The target is Snaclec 27 from Echis ocellatus.

Target sequence: DQECPPGWSSHEGHCYKVFSEYKTWVDAEQYCTEQENGGHLVSFHNREEVDFVVKLGYTILKADIVWIGLRDFWRECHWEWSNGAQLDYKGWSDEPNCFIVYTVGNKWLHRKCSSTQQFVCKSPA

Starting nanobody, numbered sequentially rather than by an antibody scheme: QLQLVESGGGLVQAGGSMRLSCAASRNIEFILMGWHRQAPGKQRELVAKIVFGMIGYADSVKGRFTISRDNTKNTVYLQMNSLKVEDTAVYYCAAISPAPRRFYWGQGTQVTVSS

This is the structural model for those sequences.
């Protein structure tokens, strides 16, 4: 019912596709922009969108983690959970951190942007 | 476009408390939000940041400042306790949106801590 290319899933005026290839954050973002319909690594505007993407990711990848379209360019200030627990993360780096969502539940993570992950692209319908 | 408007600054005595607010023009739940400050003659520095239930603080304010947000009001807060004269600065609300990446800044609010 939405106008998405073959292989892309529609949700509220946007098209989404899960890619099982492993790419660095930068390479994944570039890959998304190079799709014929254009696009970017997935972004979220509301909880319903998160739920849709997580479910789509689980359908394709089962329990896994995927890049999302957010980088922390503010390298200062170490991340920790709001309950005061420090994110256990061996070897803090000078490079920016990039964000990930689990395909099971609404769990968020960050990793070095130079690591490789599967990913989700989002484009306008 | 995301517009950010800070409020709550002013004059406070050392040891006192102050709460800054940053009202956003749209939903900020999935946007990386932060507070920066620029003291006279100094470079702008990140003070605190927040996204996805994760927070971060500069060492100079850890234990004294608390960042929080209210997604229903599209507002980010900076609660500043045990204020010191060296906390005097213009405080800016800032945001990094997801890809395509954009940076947004508020106009700033002056905080002055007197002894």
């Amino acid at each position: 019912d939405q106008e998405c290319p073959p292989g892309w899933s529609s949700h509220e005026g946007h098209c989404y596709k899960v890619f099982s290839e492993y790419k660095t954050w930068v390479d994944a973002e570039q890959y998304c922009t190079e799709q014929e319909n254009g696009g970017h690594l997935v972004s979220f505007h509301n909880r319903e969108e998160v739920d849709f993407v997580v479910k789509l990711g689980y359908t394709i990848l089962k329990a896994d983690i995927v890049w999302i379209g957010l980088r922390d360019f503010w390298r200062e200030c170490h991340w920790e959970w709001s309950n005061g627990a420090q994110l256990d993360y061996k070897g803090w780096s000078d490079e920016p951190n990039c964000f990930i969502v689990y395909t099971v539940g609404n769990k968020w993570l960050h990793r070095k942007c130079s690591s490789t992950q599967q990913f989700v692209c989002k484009s306008p319908a | 476009q995301l517009q950010l408007v800070e409020s709550g600054g002013g004059l406070v005595q050392a040891g006192g408390s102050m709460r800054l607010s940053c009202a956003a023009s749209r939903n900020i739940e999935f946007i990386l939000m932060g507070w920066h400050r620029q003291a006279p003659g100094k470079q702008r520095e990140l003070v605190a940041k927040i996204v996805f239930g994760m927070i971060g603080y500069a060492d100079s304010v850890k234990g004294r400042f608390t960042i929080s947000r209210d997604n229903t009001k599209n507002t980010v807060y900076l609660q500043m306790n045990s204020l010191k004269v060296e906390d005097t600065a213009v405080y800016y609300c800032a945001a990094i949106s997801p890809a395509p990446r954009r940076f947004y800044w508020g106009q700033g609010t002056q905080v002055t801590v007197s002894s």

Every structure and change in binding described here is a computed prediction, not a measurement.

## G56I and A95V

How does the variant with G56I and A95V stack up against the starting design?

Prediction: Far behind it. Binder G56, in CDR2, only grazes target C77, H78 and W79, and A95, in CDR3, grazes target W74. The variant cannot be placed reliably on the target. Branched side chains may not fit, but either substitution could be responsible.

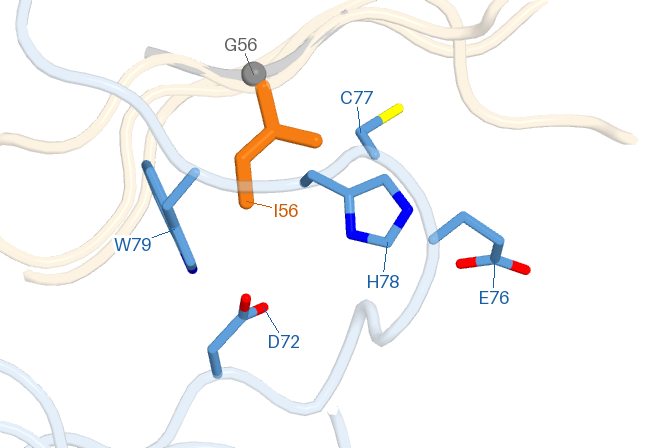
G56I overlaid on the earlier pose near target C77, H78 and W79, with the old side chain gray, the new one orange and target residues blue. Throughout, dashed lines are the polar contacts of just the one model drawn; only those that persist from model to model count as bonds in the text.

## A58G and A95L

Is binding better after A58G and A95L, or not?

Prediction: No, it is much worse. Binder positions 58 (CDR2) and 95 still skim target C77 and W74, respectively. Elsewhere, binder R26 gains a hydrogen bond to target H45, but L32 loses its packing on target D72, and A99 its packing and backbone hydrogen bond with target G69. The pair may shift the binding loops.

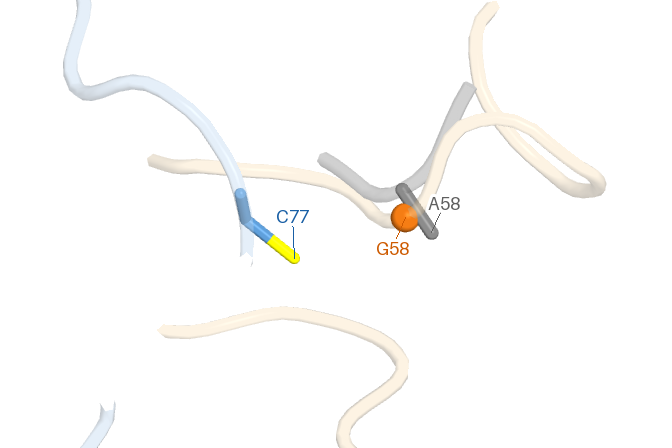
A58G beside target C77.

## F30L

Is the F30L variant expected to bind more strongly?

Prediction: No, far more weakly. Binder F30, in CDR1, nestles against target F44, H45, N46, R47, V50 and W108. With leucine, no dependable binding arrangement emerges, suggesting that this patch needs a broad aromatic ring as well as hydrophobicity.

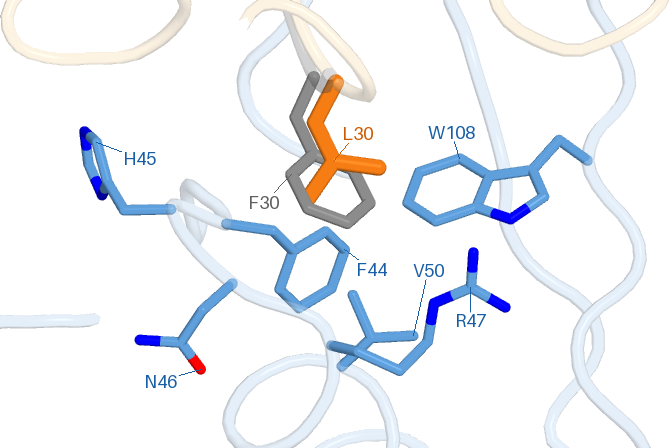
F30L among target F44, H45, N46, R47, V50 and W108.

## R101L

Is R101L bad news for binding?

Prediction: No, it is good news. Binder R101, in CDR3, rests only against target F73, while leucine also reaches target W25, L70 and R71. An uncharged side chain probably suits this largely hydrophobic patch, which has an arginine of its own. R101L is carried forward in the running best.

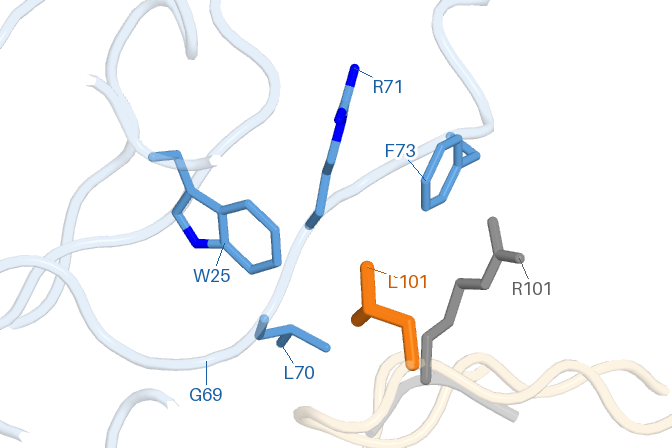
R101L with target W25, L70, R71 and F73.

## I96R

Is I96R favorable or unfavorable for binding?

Prediction: Strongly unfavorable. Binder I96, in CDR3, lies against target F73 and W74, and the arginine variant finds no convincing fit. A long, charged side chain may be a poor replacement for compact hydrophobic packing on these rings.

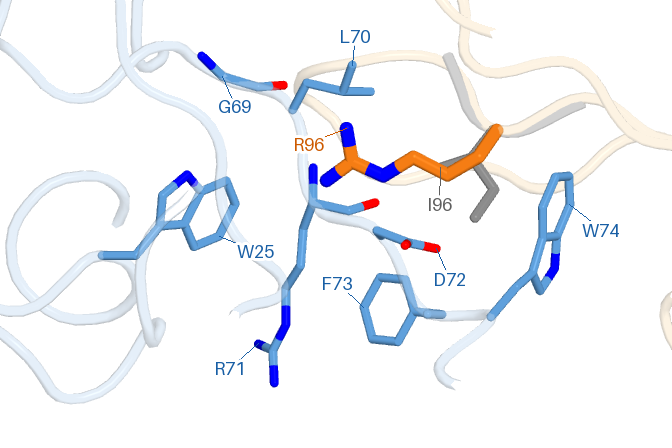
I96R overlaid on the earlier pose near target R71, F73 and W74.

## F30N and I96Y

What is the verdict on F30N with I96Y: tighter, looser or the same binding?

Prediction: Much looser. Small, polar asparagine replaces the ring that meets target F44 through R47, V50 and W108, while tyrosine adds bulk where binder I96 meets target F73 and W74. The modelled complex is too uncertain to show new contacts, and both changes could contribute.

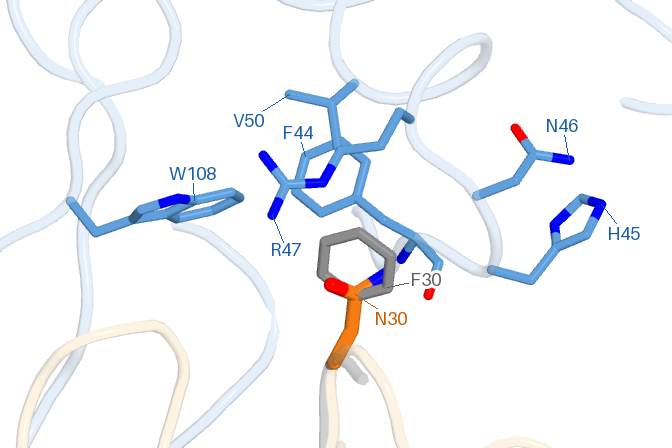
F30N overlaid on the earlier pose near target F44, R47, V50 and W108.

## E29W and M54V

How does the variant with E29W and M54V compare with the running best?

Prediction: Far behind it. Binder E29, in CDR1, forms a salt bridge with target R47, and M54, in CDR2, lies among target W79, W81, L87, F99 and H110. The variant has no trustworthy placement. Losing the charge, losing methionine's flexible reach, or both may explain this.

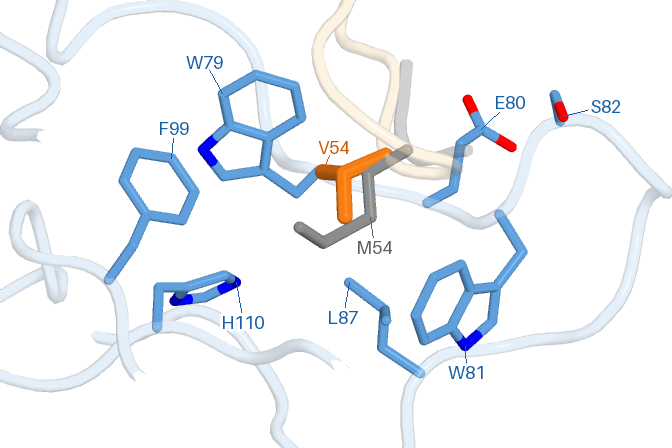
M54V overlaid on the earlier pose near target W79, W81, L87, F99 and H110.

## I55T and A99S

Do I55T and A99S improve binding, or not?

Prediction: No, it is about unchanged. In CDR2, T55 keeps the backbone hydrogen bond to target E80 but loses isoleucine's packing on target S82. In CDR3, S99 retains alanine's contacts with target H40 and G69 and adds hydrogen bonds to the target's E29 and G69 backbone. The effects may cancel or both be small. Neither substitution is kept.

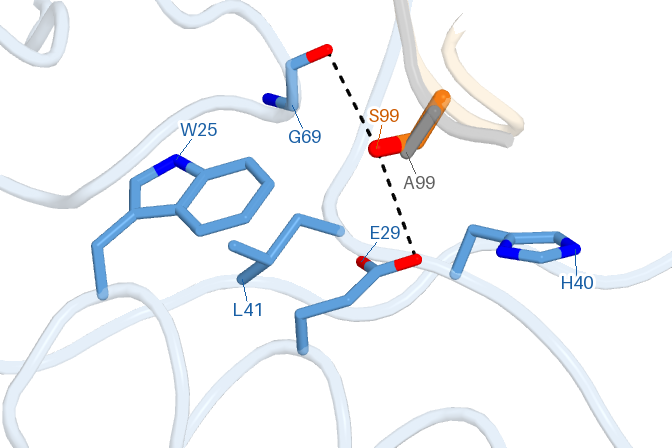
A99S with target E29, H40 and G69.

## N27H and E29D

Is the variant with N27H and E29D expected to bind more strongly?

Prediction: No, far more weakly. Binder N27 brushes target H45, and binder E29 packs and pairs its charge with target R47. Afterward, neither CDR1 position holds a lasting contact. Aspartate keeps the charge but may be too short for the salt bridge, although N27H could also matter.

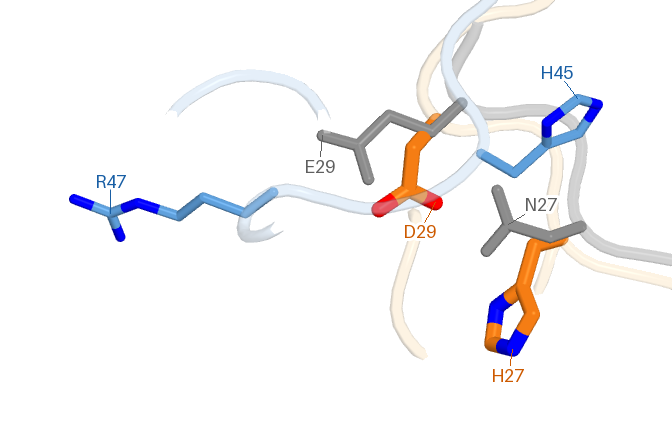
E29D and N27H with target H45 and R47.

## A94L

Does A94L spell bad news for binding?

Prediction: Yes, very bad news. Binder A94, in CDR3, sits against target W74, as do binder L32, H36, L46, K49 and I96. With leucine, the binder's position becomes uncertain, probably because this crowded spot has little spare room.

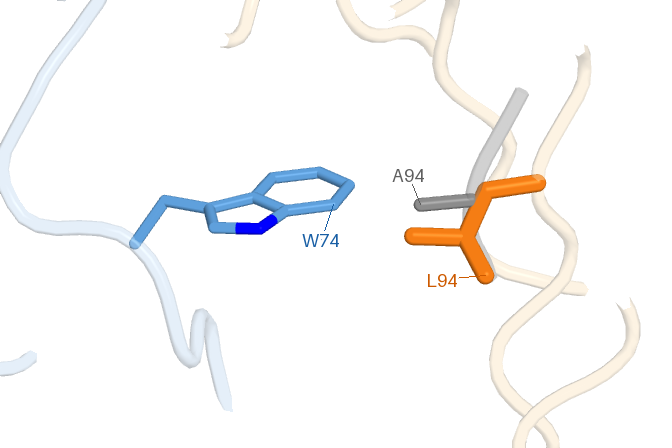
A94L beside target W74.

## S97W and P100N

Are S97W and P100N together favorable or unfavorable for binding?

Prediction: Strongly unfavorable. In CDR3, S97 hardly meets target L70, whereas W97 packs against target H45, and binder F103 gains contact with target W74. However, N100 loses proline's contact with target H40, and binder A99 stops packing on target G69. Added bulk or lost proline rigidity may reshape the loop at a cost the new contacts cannot repay.

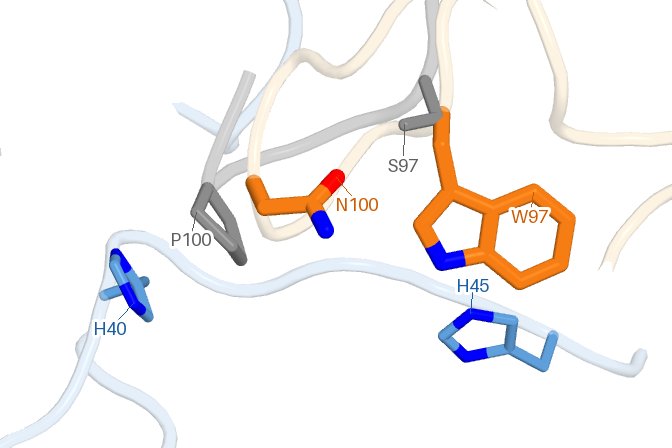
S97W and P100N with target H40 and H45.

## I96Y

What is the verdict on I96Y alone: tighter, looser or the same binding?

Prediction: Much looser. Even with binder F30 intact, replacing the isoleucine against target F73 and W74 leaves no reliable complex. Both tyrosine and arginine fare poorly here, so the site seems to need a compact, nonpolar shape.

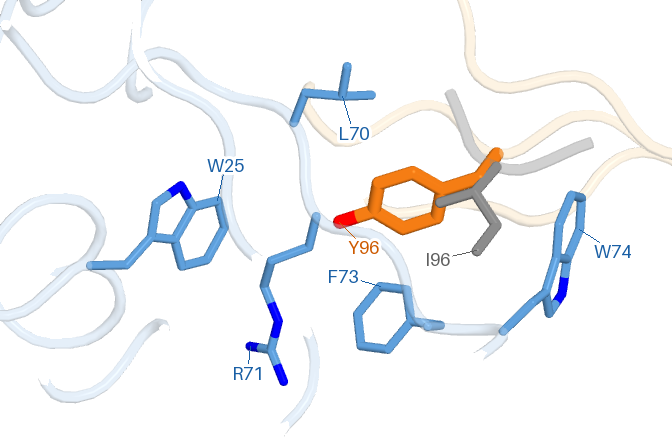
I96Y with target W25, F73 and W74.

## Y57M and L101T

How does the variant with Y57M and L101T stack up against the running best?

Prediction: Ahead of it. Binder Y57, in CDR2, lightly touches target C77, H78 and E80, and methionine only the first two. T101 keeps target F73 but gives up leucine's contacts with target W25, L70 and R71. Meanwhile, binder V51 and P98 gain packing on target L70. The loops may settle better, though the contacts do not clearly explain the gain or assign it to either substitution. Both join the running best.

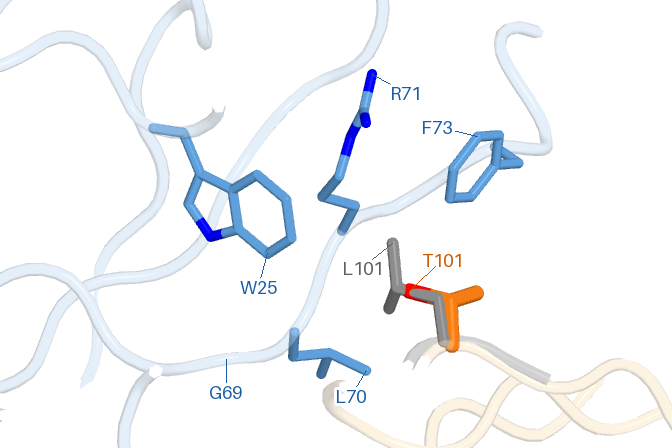
L101T with target W25, L70, R71 and F73.

## F52L

Is binding better after F52L, or not?

Prediction: No, it is worse. Binder F52, in CDR2, spans target I68, L70, F99 and W108, of which leucine reaches only W108. Binder L32 and V51 also lose their packing on target L70. The smaller side chain probably underfills this hydrophobic site.

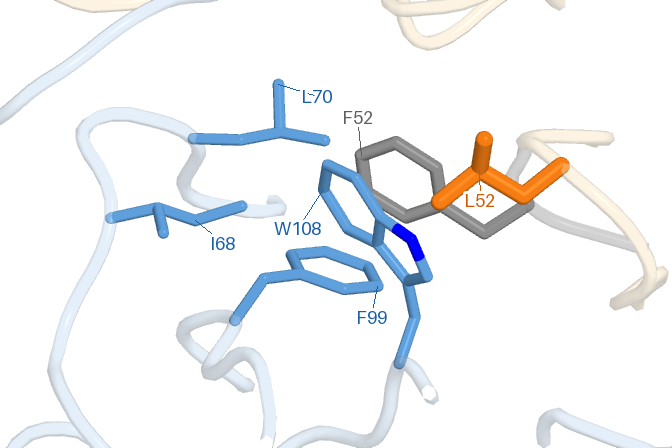
F52L with target I68, L70, F99 and W108.

## F52D and A99S

Is the variant with F52D and A99S expected to bind more strongly?

Prediction: No, far more weakly. Binder D52 keeps target W108 and gains a salt bridge with target R47, but loses target I68, L70 and F99. Binder V51 also loses target L70. S99 adds the same hydrogen bonds as in the earlier, roughly neutral pair, so trading a hydrophobic ring for a charge is the likelier cause.

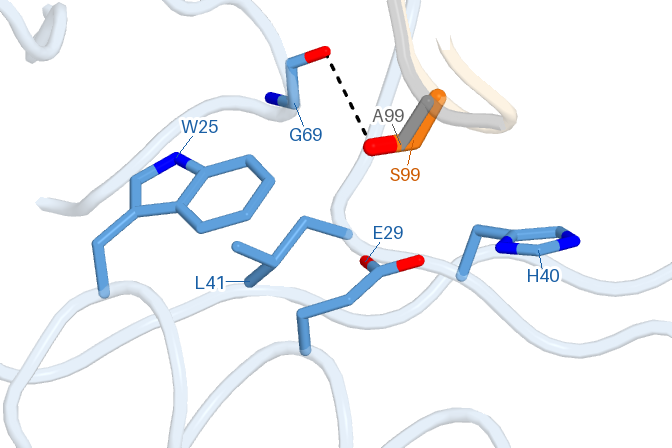
A99S with target E29, H40 and G69.

## L32A and G56H

Are L32A and G56H bad news for binding?

Prediction: Yes, very bad news. Binder L32, in CDR1, presses against target L70, D72, W74 and W79, while G56 skirts target C77, H78 and W79. The variant's placement is unresolved. Alanine may leave a cavity and histidine may crowd the target loop, but their effects cannot be separated.

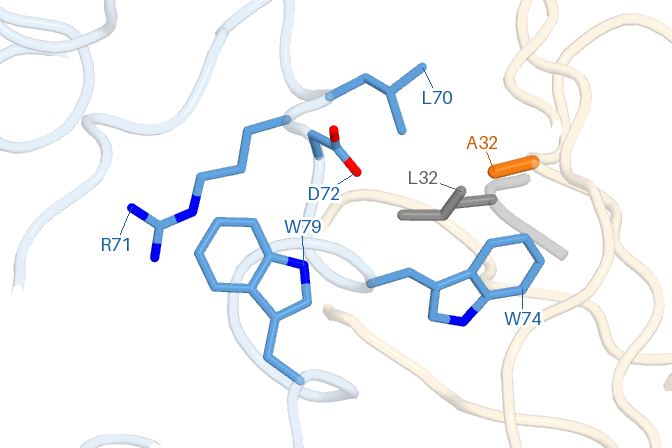
L32A with target L70, D72, W74 and W79.

## What does this target want from a binder?

The overall best carries Y57M and R101T, the latter reached through leucine, and is predicted to bind far better than the start.

Final sequence: QLQLVESGGGLVQAGGSMRLSCAASRNIEFILMGWHRQAPGKQRELVAKIVFGMIGMADSVKGRFTISRDNTKNTVYLQMNSLKVEDTAVYYCAAISPAPTRFYWGQGTQVTVSS

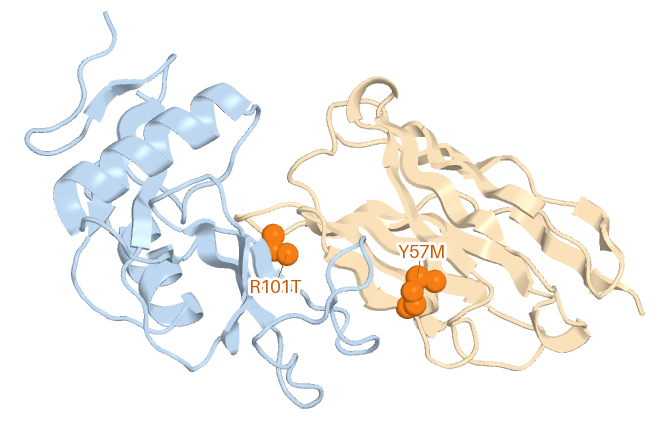
The final complex, with the target pale blue, the binder pale orange and the changed side chains, M57 and T101, as orange spheres.

The predictions favor closely fitted hydrophobic packing. Phenylalanine outperforms leucine at binder positions 30 and 52, on patches sharing target W108. Against target W74, they favor small alanine at binder position 94 and compact isoleucine at 96. Binder L32 and M54 add aliphatic packing, and binder E29 pairs with target R47, though these are changed only alongside other substitutions.

The modelled interface also holds untested polar anchors: binder K49 forms a salt bridge with target D72, and the binder backbone at 53, 55 and 99 hydrogen-bonds to target S82, E80 and G69, respectively.

The predicted gains come with an uncharged residue at binder position 101, either leucine or threonine accompanied by M57. The predictions argue against shrinking the aromatic anchors, enlarging binder positions 94 or 96 and, less certainly, adding bulk at 56 or 95. They also caution against trading established hydrophobic packing for a new salt bridge or hydrogen bond.